The target was a phosphoesterase from Bacillota, possibly a single domain of it.

Target sequence: MASTRIGVISDTHGLLRNQAREMLQGCQLIIHAGDIDSPSVLGELERIAPTTAVRGNMDWASWANHLRITERIQVDTWSIVVVHNIGDLPSLRDNTDIVIFGHSHKFLQEYRNGLLFLNPGSVGPRRFDIPISMAILTLGAQATVEQKLLESKR

Starting minibinder sequence: HLISELYRILERMRESDDEDAYEEFRRFIEDVLRGKNGRYVILNKNMTEKQREDFFKEAAEAVAFAAEAEDEEDREEYFQWLERMLEQLDEILQ

Predicted structure:
Amino acid sequence: MASTRIGVISDTHGLLRNQAREMLQGCQLIIHAGDIDSPSVLGELERIAPTTAVRGNMDWASWANHLRITERIQVDTWSIVVVHNIGDLPSLRDNTDIVIFGHSHKFLQEYRNGLLFLNPGSVGPRRFDIPISMAILTLGAQATVEQKLLESKR
Amino acid sequence: HLISELYRILERMRESDDEDAYEEFRRFIEDVLRGKNGRYVILNKNMTEKQREDFFKEAAEAVAFAAEAEDEEDREEYFQWLERMLEQLDEILQ
């Protein structure tokens, strides 16, 4: 039974920590839910795996002109919608399975009417006492989410 | 010209931990991003009001975190965050 390992990351704000790079190794796909702040972050992610990214609040300079507010991804039978701010979520198709978002920097995994809502948290600079966080989403017969907590400074 | 002044103040913050420099930076970035005076009209043409507010809010947070940081590595991370924000602003002003 084949499964797809997806790195889910958000709110890097120009910083891609070594621990995040290490945890992303072996992922077949990376999703960045916005507030990238630097094209170098996208370049580093693409060297690890094919990367889909959305435009965040801070992604407005010319390097980010190609980024869309919303992205749709099909992984086998799984339909994923990505948006930075949950308030910008478009009308969902009946077959949507997963919504990935960012902005709040807080990890969230929640089911609403059979739909998985996932915020991986932020791997960028620490804000208050909010954990530095990313997620690994594994898609096969079922969808599973592993939160990965990072130590700062690496 | 305006961005170079922000970089100069940032260096004072980094090198001397001068409380006046932190406040000067915050006020200067607010004037640049939210001001109505003629010297900042170019920003109004290149950024929406929401983009300016988002940028100011994030910059003010980074300054506050840098001012309160007890660990020098954390302080340096916040300064690098501010530098990346200034790089984006510099691009917009070109």
């Amino acid at each position: 039974m084949a499964s797809t390992r997806i790195g889910v990351i958000s709110d890097t704000h120009g910083l891609l920590r070594n621990q995040a790079r290490e945890m992303l190794q072996g992922c077949q796909l990376i999703i960045h839910a916005g507030d990238i702040d630097s094209p170098s972050v996208l370049g580093e992610l693409e060297r690890i795996a094919p990367t889909t990214a959305v435009r965040g609040n801070m992604d407005w300079a010319s390097w980010a002109n190609h980024l869309r507010i919303t992205e749709r991804i099909q992984v086998d039978t799984w339909s994923i919608v990505v948006v930075h701010n949950i308030g910008d979520l478009p009308s969902l198709r009946d077959n949507t399975d997963i919504v990935i978002f960012g902005h709040s920097h807080k990890f969230l995994q929640e089911y609403r009417n059979g739909l998985l809502f996932l915020n991986p948290g932020s791997v960028g600079p620490r804000r208050f006492d909010i954990p530095i966080s990313m997620a690994i989403l594994t898609l096969g017969a079922q969808a599973t989410v592993e939160q990965k907590l990072l130590e700062s400074k690496r | 010209h305006l961005i170079s002044e922000l970089y100069r103040i940032l260096e004072r913050m980094r090198e001397s931990d001068d409380e006046d420099a932190y406040e000067e930076f915050r006020r200067f970035i607010e004037d640049v991003l939210r001001g109505k005076n003629g010297r900042y009209v170019i920003l109004n043409k290149n950024m929406t009001e929401k983009q300016r507010e988002d940028f100011f809010k994030e910059a003010a947070e980074a300054v506050a975190f840098a001012a309160e940081a007890e660990d020098e590595e954390d302080r340096e991370e916040y300064f690098q965050w501010l530098e990346r924000m200034l790089e984006q602003l510099d691009e917009i002003l070109q």

All structures, and all gains or losses in binding, were computed rather than measured.

## Step 1: E73K

E73K, in the binder's helix 5, left predicted affinity about the same. Glu73 had rested against target Lys153, whereas the lysine lost that contact and sat near the positive charge of target Arg154. Tolerance of a charge reversal suggested that this position contributed little. The starting design remained the current lead.

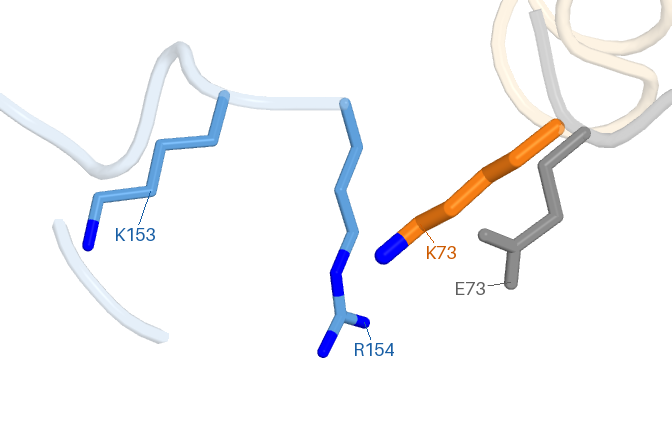
E73K beside target Lys153 and Arg154, with the old side chain in gray, the new one in orange and target residues in blue. These views use one predicted model apiece and draw its polar contacts as dashes; the text counts only contacts that most of the models share.

## Step 2: E58M and Q88R

With E58M in helix 4 and Q88R in helix 5, the design was predicted to bind far worse. Glu58 had formed a salt bridge with target Arg127, hydrogen-bonded to His13 and touched Met58. Binder Gln88 had lain against target Asp37 and Ala61 and hydrogen-bonded to the Met58 backbone.

The double mutant could not be placed reliably on the target, so its contacts were unknown. Losing the salt bridge was a plausible cause, but the mutations were not tested separately. Both were dropped.

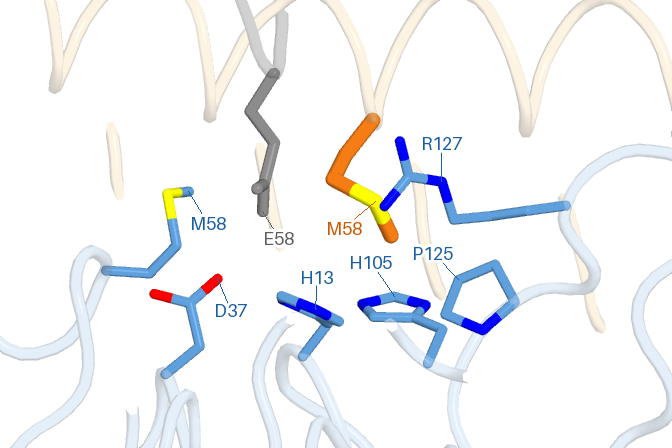
E58M among target His13, Asp37, Met58, His105, Pro125 and Arg127.

## Step 3: E58D

Predicted affinity hardly moved with E58D. The shorter acid kept the salt bridge to target Arg127 and the contact with target Met58. It lost the hydrogen bond to His13 but also drew away from the target's acidic Asp35 and Asp37, while binder Asp54 gained a hydrogen bond to target Asn57. These effects may have offset one another. The current lead kept Glu58.

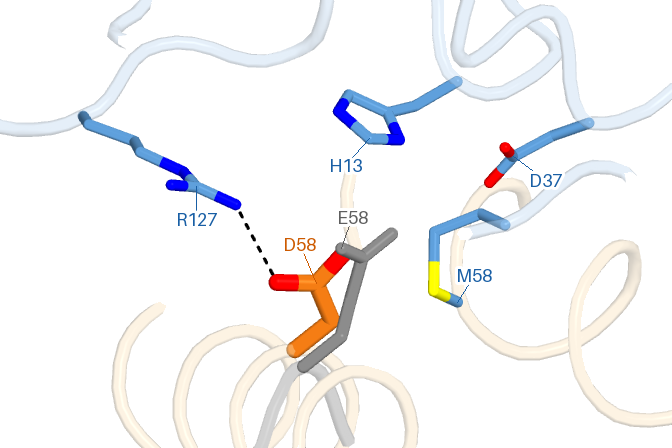
E58D with target His13, Asp37, Met58 and Arg127.

## Step 4: I92L

The helix 5 mutant I92L was predicted to bind about as well as the current lead. Both isoleucine and leucine lay against target Trp60, whose broad ring seemed indifferent to where the hydrophobic side chain branched. The mutation was not kept.

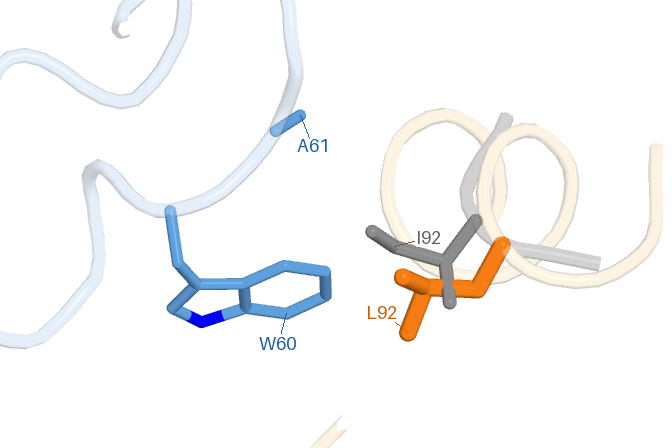
I92L next to target Trp60 and Ala61.

## Step 5: F65Y and Q88R

Pairing F65Y in helix 4 with Q88R made no appreciable difference to predicted affinity. Tyr65 met target Arg127 and Phe128 as the phenylalanine had. Arg88 only grazed target Asp37, giving up the glutamine's contact with Ala61 and its hydrogen bond to the Met58 backbone. Binder Trp81 and Met85 also lost their packing against target His13 and Met58, respectively.

That Arg88 was tolerated here pointed toward E58M as the problem in step 2, without proving it. Neither mutation was carried forward.

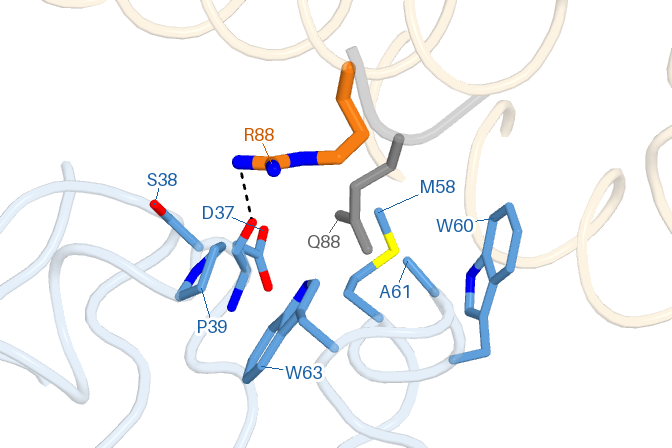
Q88R with target residues including Asp37, Met58, Trp60, Ala61 and Trp63.

## Step 6: E77D

Predicted affinity was higher with E77D in helix 5. Glu77 had touched target Leu15 and formed a salt bridge with Arg17. Aspartate kept both, adding packing against target Pro125 and a salt bridge to Arg154. Farther along the helix, binder Gln88 and Glu91 gained hydrogen bonds to the target backbone at Ala61 and Ser62, although the latter had also appeared in neutral steps.

The same charge on a shorter side chain may have let the helix settle more snugly beside this basic patch. The mutant became the current lead.

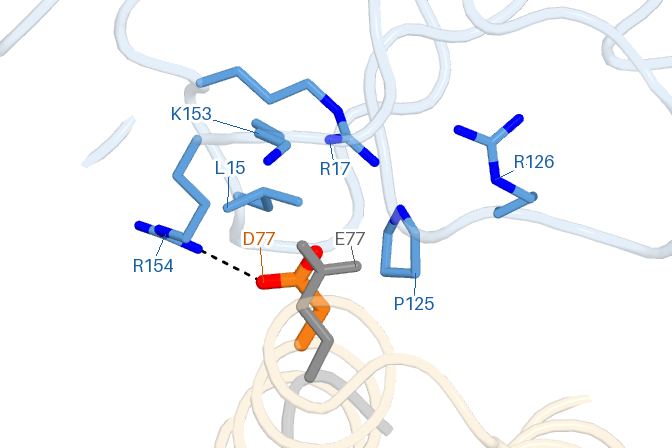
E77D among target Leu15, Arg17, Pro125, Arg126, Lys153 and Arg154.

## Step 7: D54N

D54N, in helix 4, was neutral for predicted affinity. Acid and amide alike only brushed target Asn57 and Met58, so the charge apparently mattered little at this edge of the interface. Asp54 stayed.

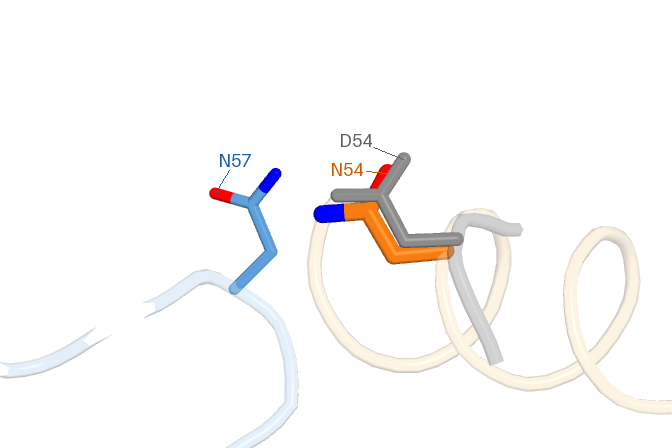
D54N near target Asn57.

## Step 8: Q88N

The Q88N mutant was predicted to bind better. In the current lead, Gln88 had hydrogen-bonded to target Trp63 and to the backbone of Met58 and Ala61, while resting against Trp60 and Ala61. Asparagine preserved the packing and the bond to Trp63, but switched its backbone partner to target Asp37. Elsewhere, binder Phe55 lost contact with target Met58.

The shorter amide probably fitted the polar groups of these target loops more comfortably. Q88N joined E77D in the current lead.

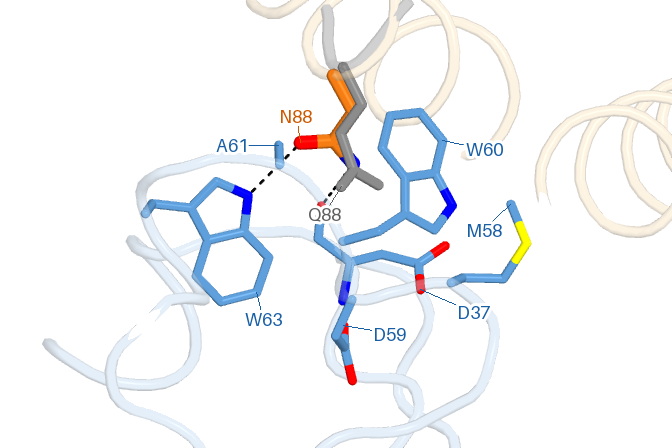
Q88N with target Asp37, Met58, Asp59, Trp60, Ala61 and Trp63.

## Step 9: E73Q and I92F

Together, E73Q and I92F left predicted affinity essentially unchanged. Gln73 let go of target Lys153 and found no lasting partner. Toward the other end of helix 5, Phe92 kept the isoleucine's contact with target Trp60 but not that with Ala61. The larger ring showed no sign of an advantage, and neither mutation was adopted.

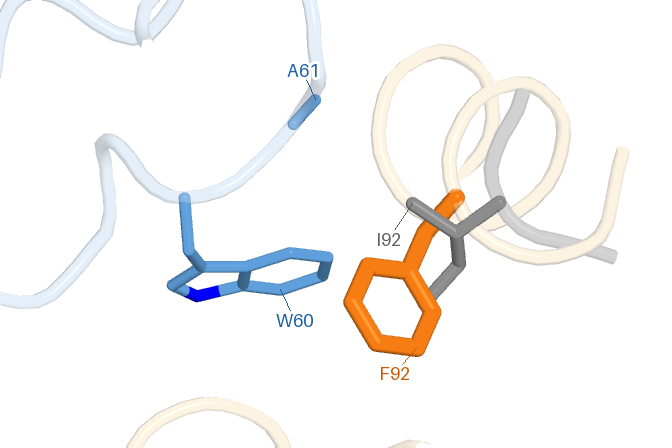
I92F beside target Trp60 and Ala61.

## Step 10: Y78P and W81S

Predicted affinity was far lower with Y78P and W81S, both in helix 5. Tyr78 had lain against target Pro125 and Arg126 and hydrogen-bonded to the Arg126 backbone, while proline reached only Pro125. Trp81 had spanned target His13, Pro125 and Arg127, while serine touched only His13 and bonded to its backbone. Binder Phe55 and Asn88 also came away from target Trp60, though some new contacts formed nearby.

Removing the aromatic rings probably hollowed out the interface, and proline, which lacks a backbone NH, may have distorted the helix. The loss could not be assigned to either mutation alone, and both were discarded.

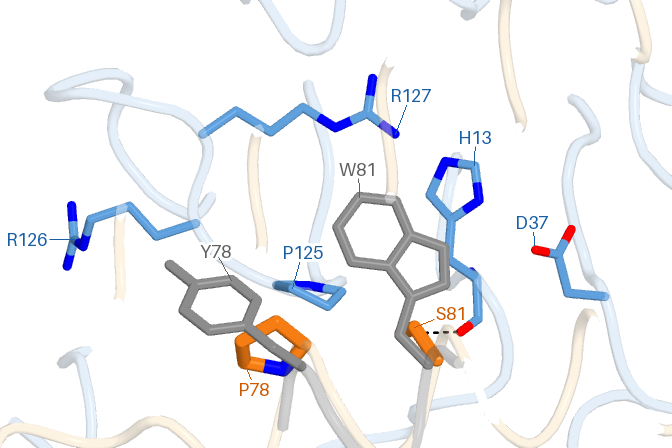
Y78P and W81S with target His13, Asp37, Pro125, Arg126 and Arg127.

## Step 11: Y78F

With Y78F alone, the design was predicted to bind worse. The ring still lay against target Pro125 and Arg126, but without the hydroxyl, the hydrogen bond to the Arg126 backbone disappeared. New hydrogen bonds from binder Gln80 to target Arg154, and from binder Trp81 to target His13 and Asp37, did not compensate. This suggested that the hydroxyl helped anchor the target loop, and Tyr78 was retained.

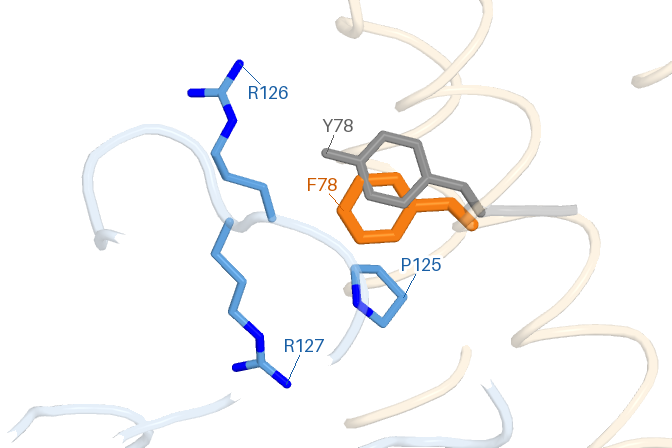
Y78F against target Pro125, Arg126 and Arg127.

## Step 12: N88L

N88L gave lower predicted affinity than the current lead. Leucine touched only target Ala61, losing the asparagine's contact with Trp60 and its hydrogen bonds to Trp63 and the Asp37 backbone. The two side chains are similar in shape, so the benefit of Asn88 probably depended on its polar amide as well as its length. The mutation was rejected.

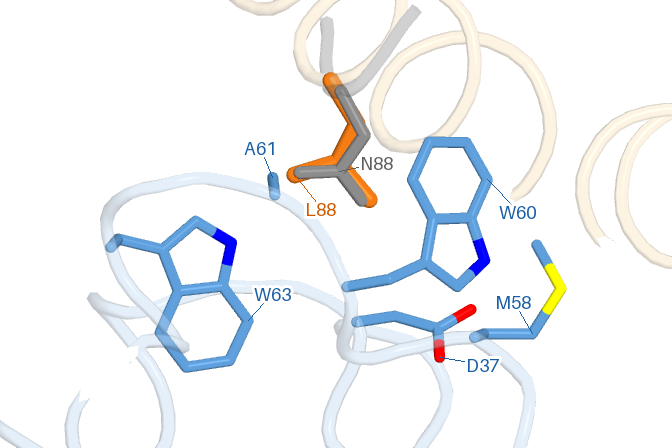
N88L among target Asp37, Met58, Trp60, Ala61 and Trp63.

## Step 13: E73R

The E73R mutant was predicted to bind much like the current lead. Where Glu73 had rested on target Lys153, arginine made only glancing contact with Lys153 and Arg154. As with the earlier lysine, flexible side chains may have had room to ease the repulsion. Glu73 stayed in place.

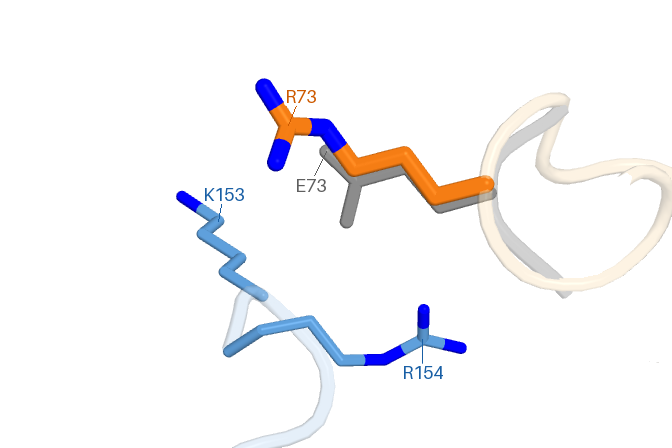
E73R near target Lys153 and Arg154.

## Step 14: D74E

Predicted affinity held steady with D74E in helix 5. Asp74, paired with target Lys153 in the starting design, by now formed a salt bridge with target Arg126, and glutamate did the same. The long arginine could apparently accommodate either acid. The current lead was unchanged.

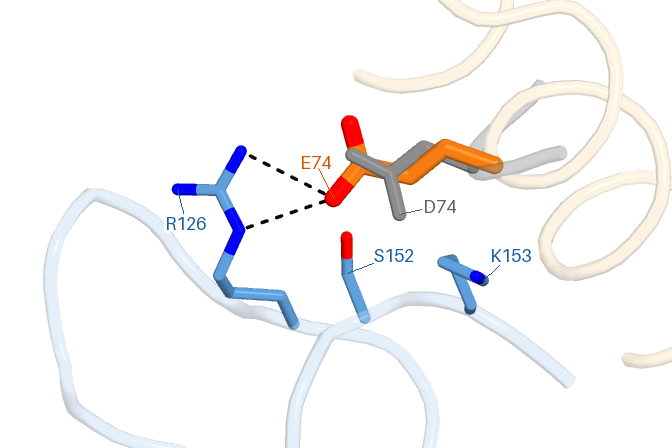
D74E with target Arg126, Ser152 and Lys153.

## Step 15: Q51M and D74W

Combining Q51M in helix 4 with D74W lowered predicted affinity. Met51 lay against target Trp60 just as the glutamine had. Trp74 replaced the salt bridge to target Arg126 with packing against Arg126 and Ser152 and a hydrogen bond to Ser152.

Loss of the charge pair was a reasonable explanation, consistent with the tolerance of glutamate, but Q51M could also have contributed. Neither mutation was kept.

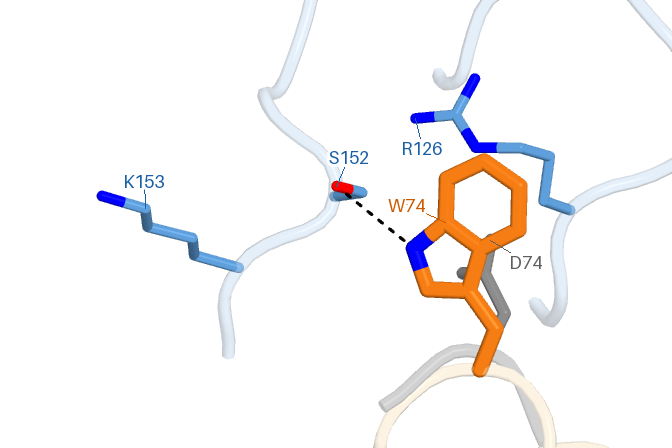
D74W beside target Arg126, Ser152 and Lys153.

## Step 16: A64E and E91D

The design carrying A64E in helix 4 and E91D in helix 5 was predicted to bind better. Binder position 64 had no consistent contact with the target before or after. Asp91 kept the glutamate's packing against target Ser62 and its hydrogen bonds to that residue's side chain and backbone, and it added contact with Ala61.

The shorter acid may have drawn the helix closer to this loop, but an indirect effect of Glu64 on charge or helix stability could not be excluded. Both mutations entered the current lead.

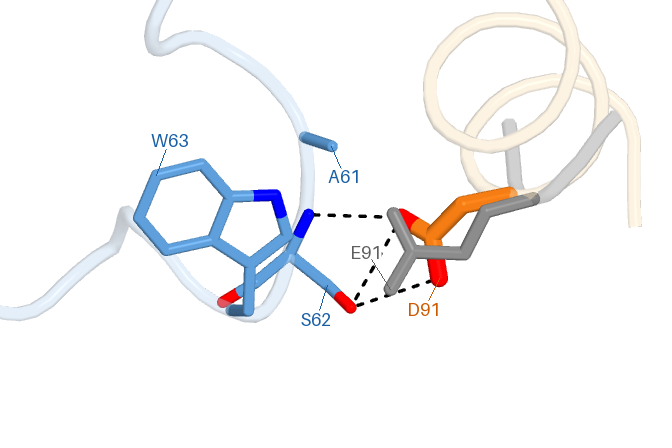
E91D with target Ala61, Ser62 and Trp63.

## Step 17: E61L

E61L, in helix 4, had little effect on predicted affinity. Glu61 had formed a salt bridge with target Arg127, whereas leucine only skimmed Arg127 and Phe128. The bridge may have been dispensable because binder Glu58 paired with the same arginine. The mutation was not carried forward.

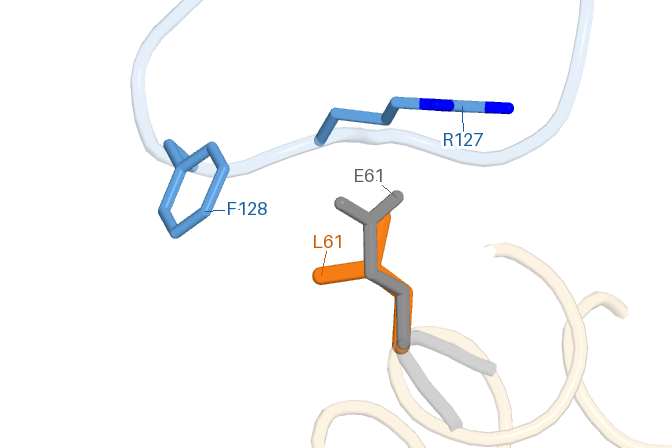
E61L next to target Arg127 and Phe128.

## The resulting design

The best design carried A64E, E77D, Q88N and E91D. It was predicted to bind far better than the starting design, and its interface was modelled with confidence.

Final sequence: HLISELYRILERMRESDDEDAYEEFRRFIEDVLRGKNGRYVILNKNMTEKQREDFFKEAAEAVEFAAEAEDEEDREDYFQWLERMLENLDDILQ

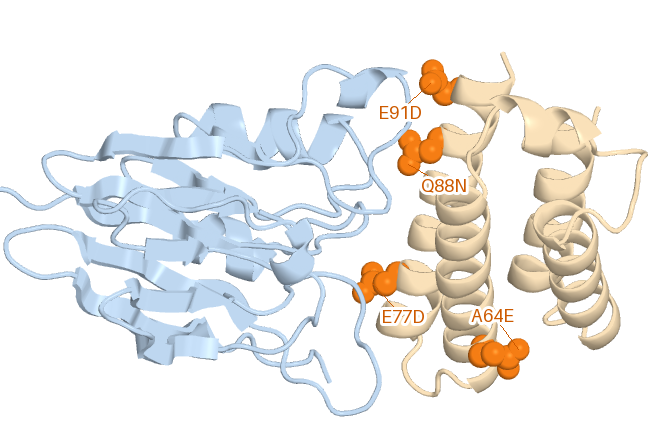
The whole final complex, with the target in pale blue, the binder in pale orange and side chains that differ from the start as orange spheres.

## What the target wanted from a binder

The predictions favored aromatic side chains against the target loop from Pro125 to Phe128, supplied by binder Phe65, Tyr78 and Trp81. The evidence was clearest for Tyr78 and its hydroxyl, since the others were changed only in double mutants. Acids at binder positions 58 and 74, of either length, suited that loop's Arg127 and Arg126.

Around target Met58 and Trp60, the models showed mostly hydrophobic packing from binder Met47, Gln51, Phe55, Met85 and Ile92. Short polar side chains were favored alongside it: Asn88 for target Trp63 and the Asp37 backbone, and Asp91, tested only with Glu64, for target Ser62. Aspartate was also preferred at binder position 77, where it still touched target Leu15 and Pro125 in the final model, although its salt bridges were no longer seen. Binder positions 54, 61, 73 and 92 tolerated the substitutions tried.

The predictions argued against removing the Tyr78 hydroxyl or putting leucine at position 88. On the less specific evidence of double mutants, they also disfavored hydrophobic replacements for the acids at 58 and 74, and trading the rings at 78 and 81 for small or helix-breaking residues.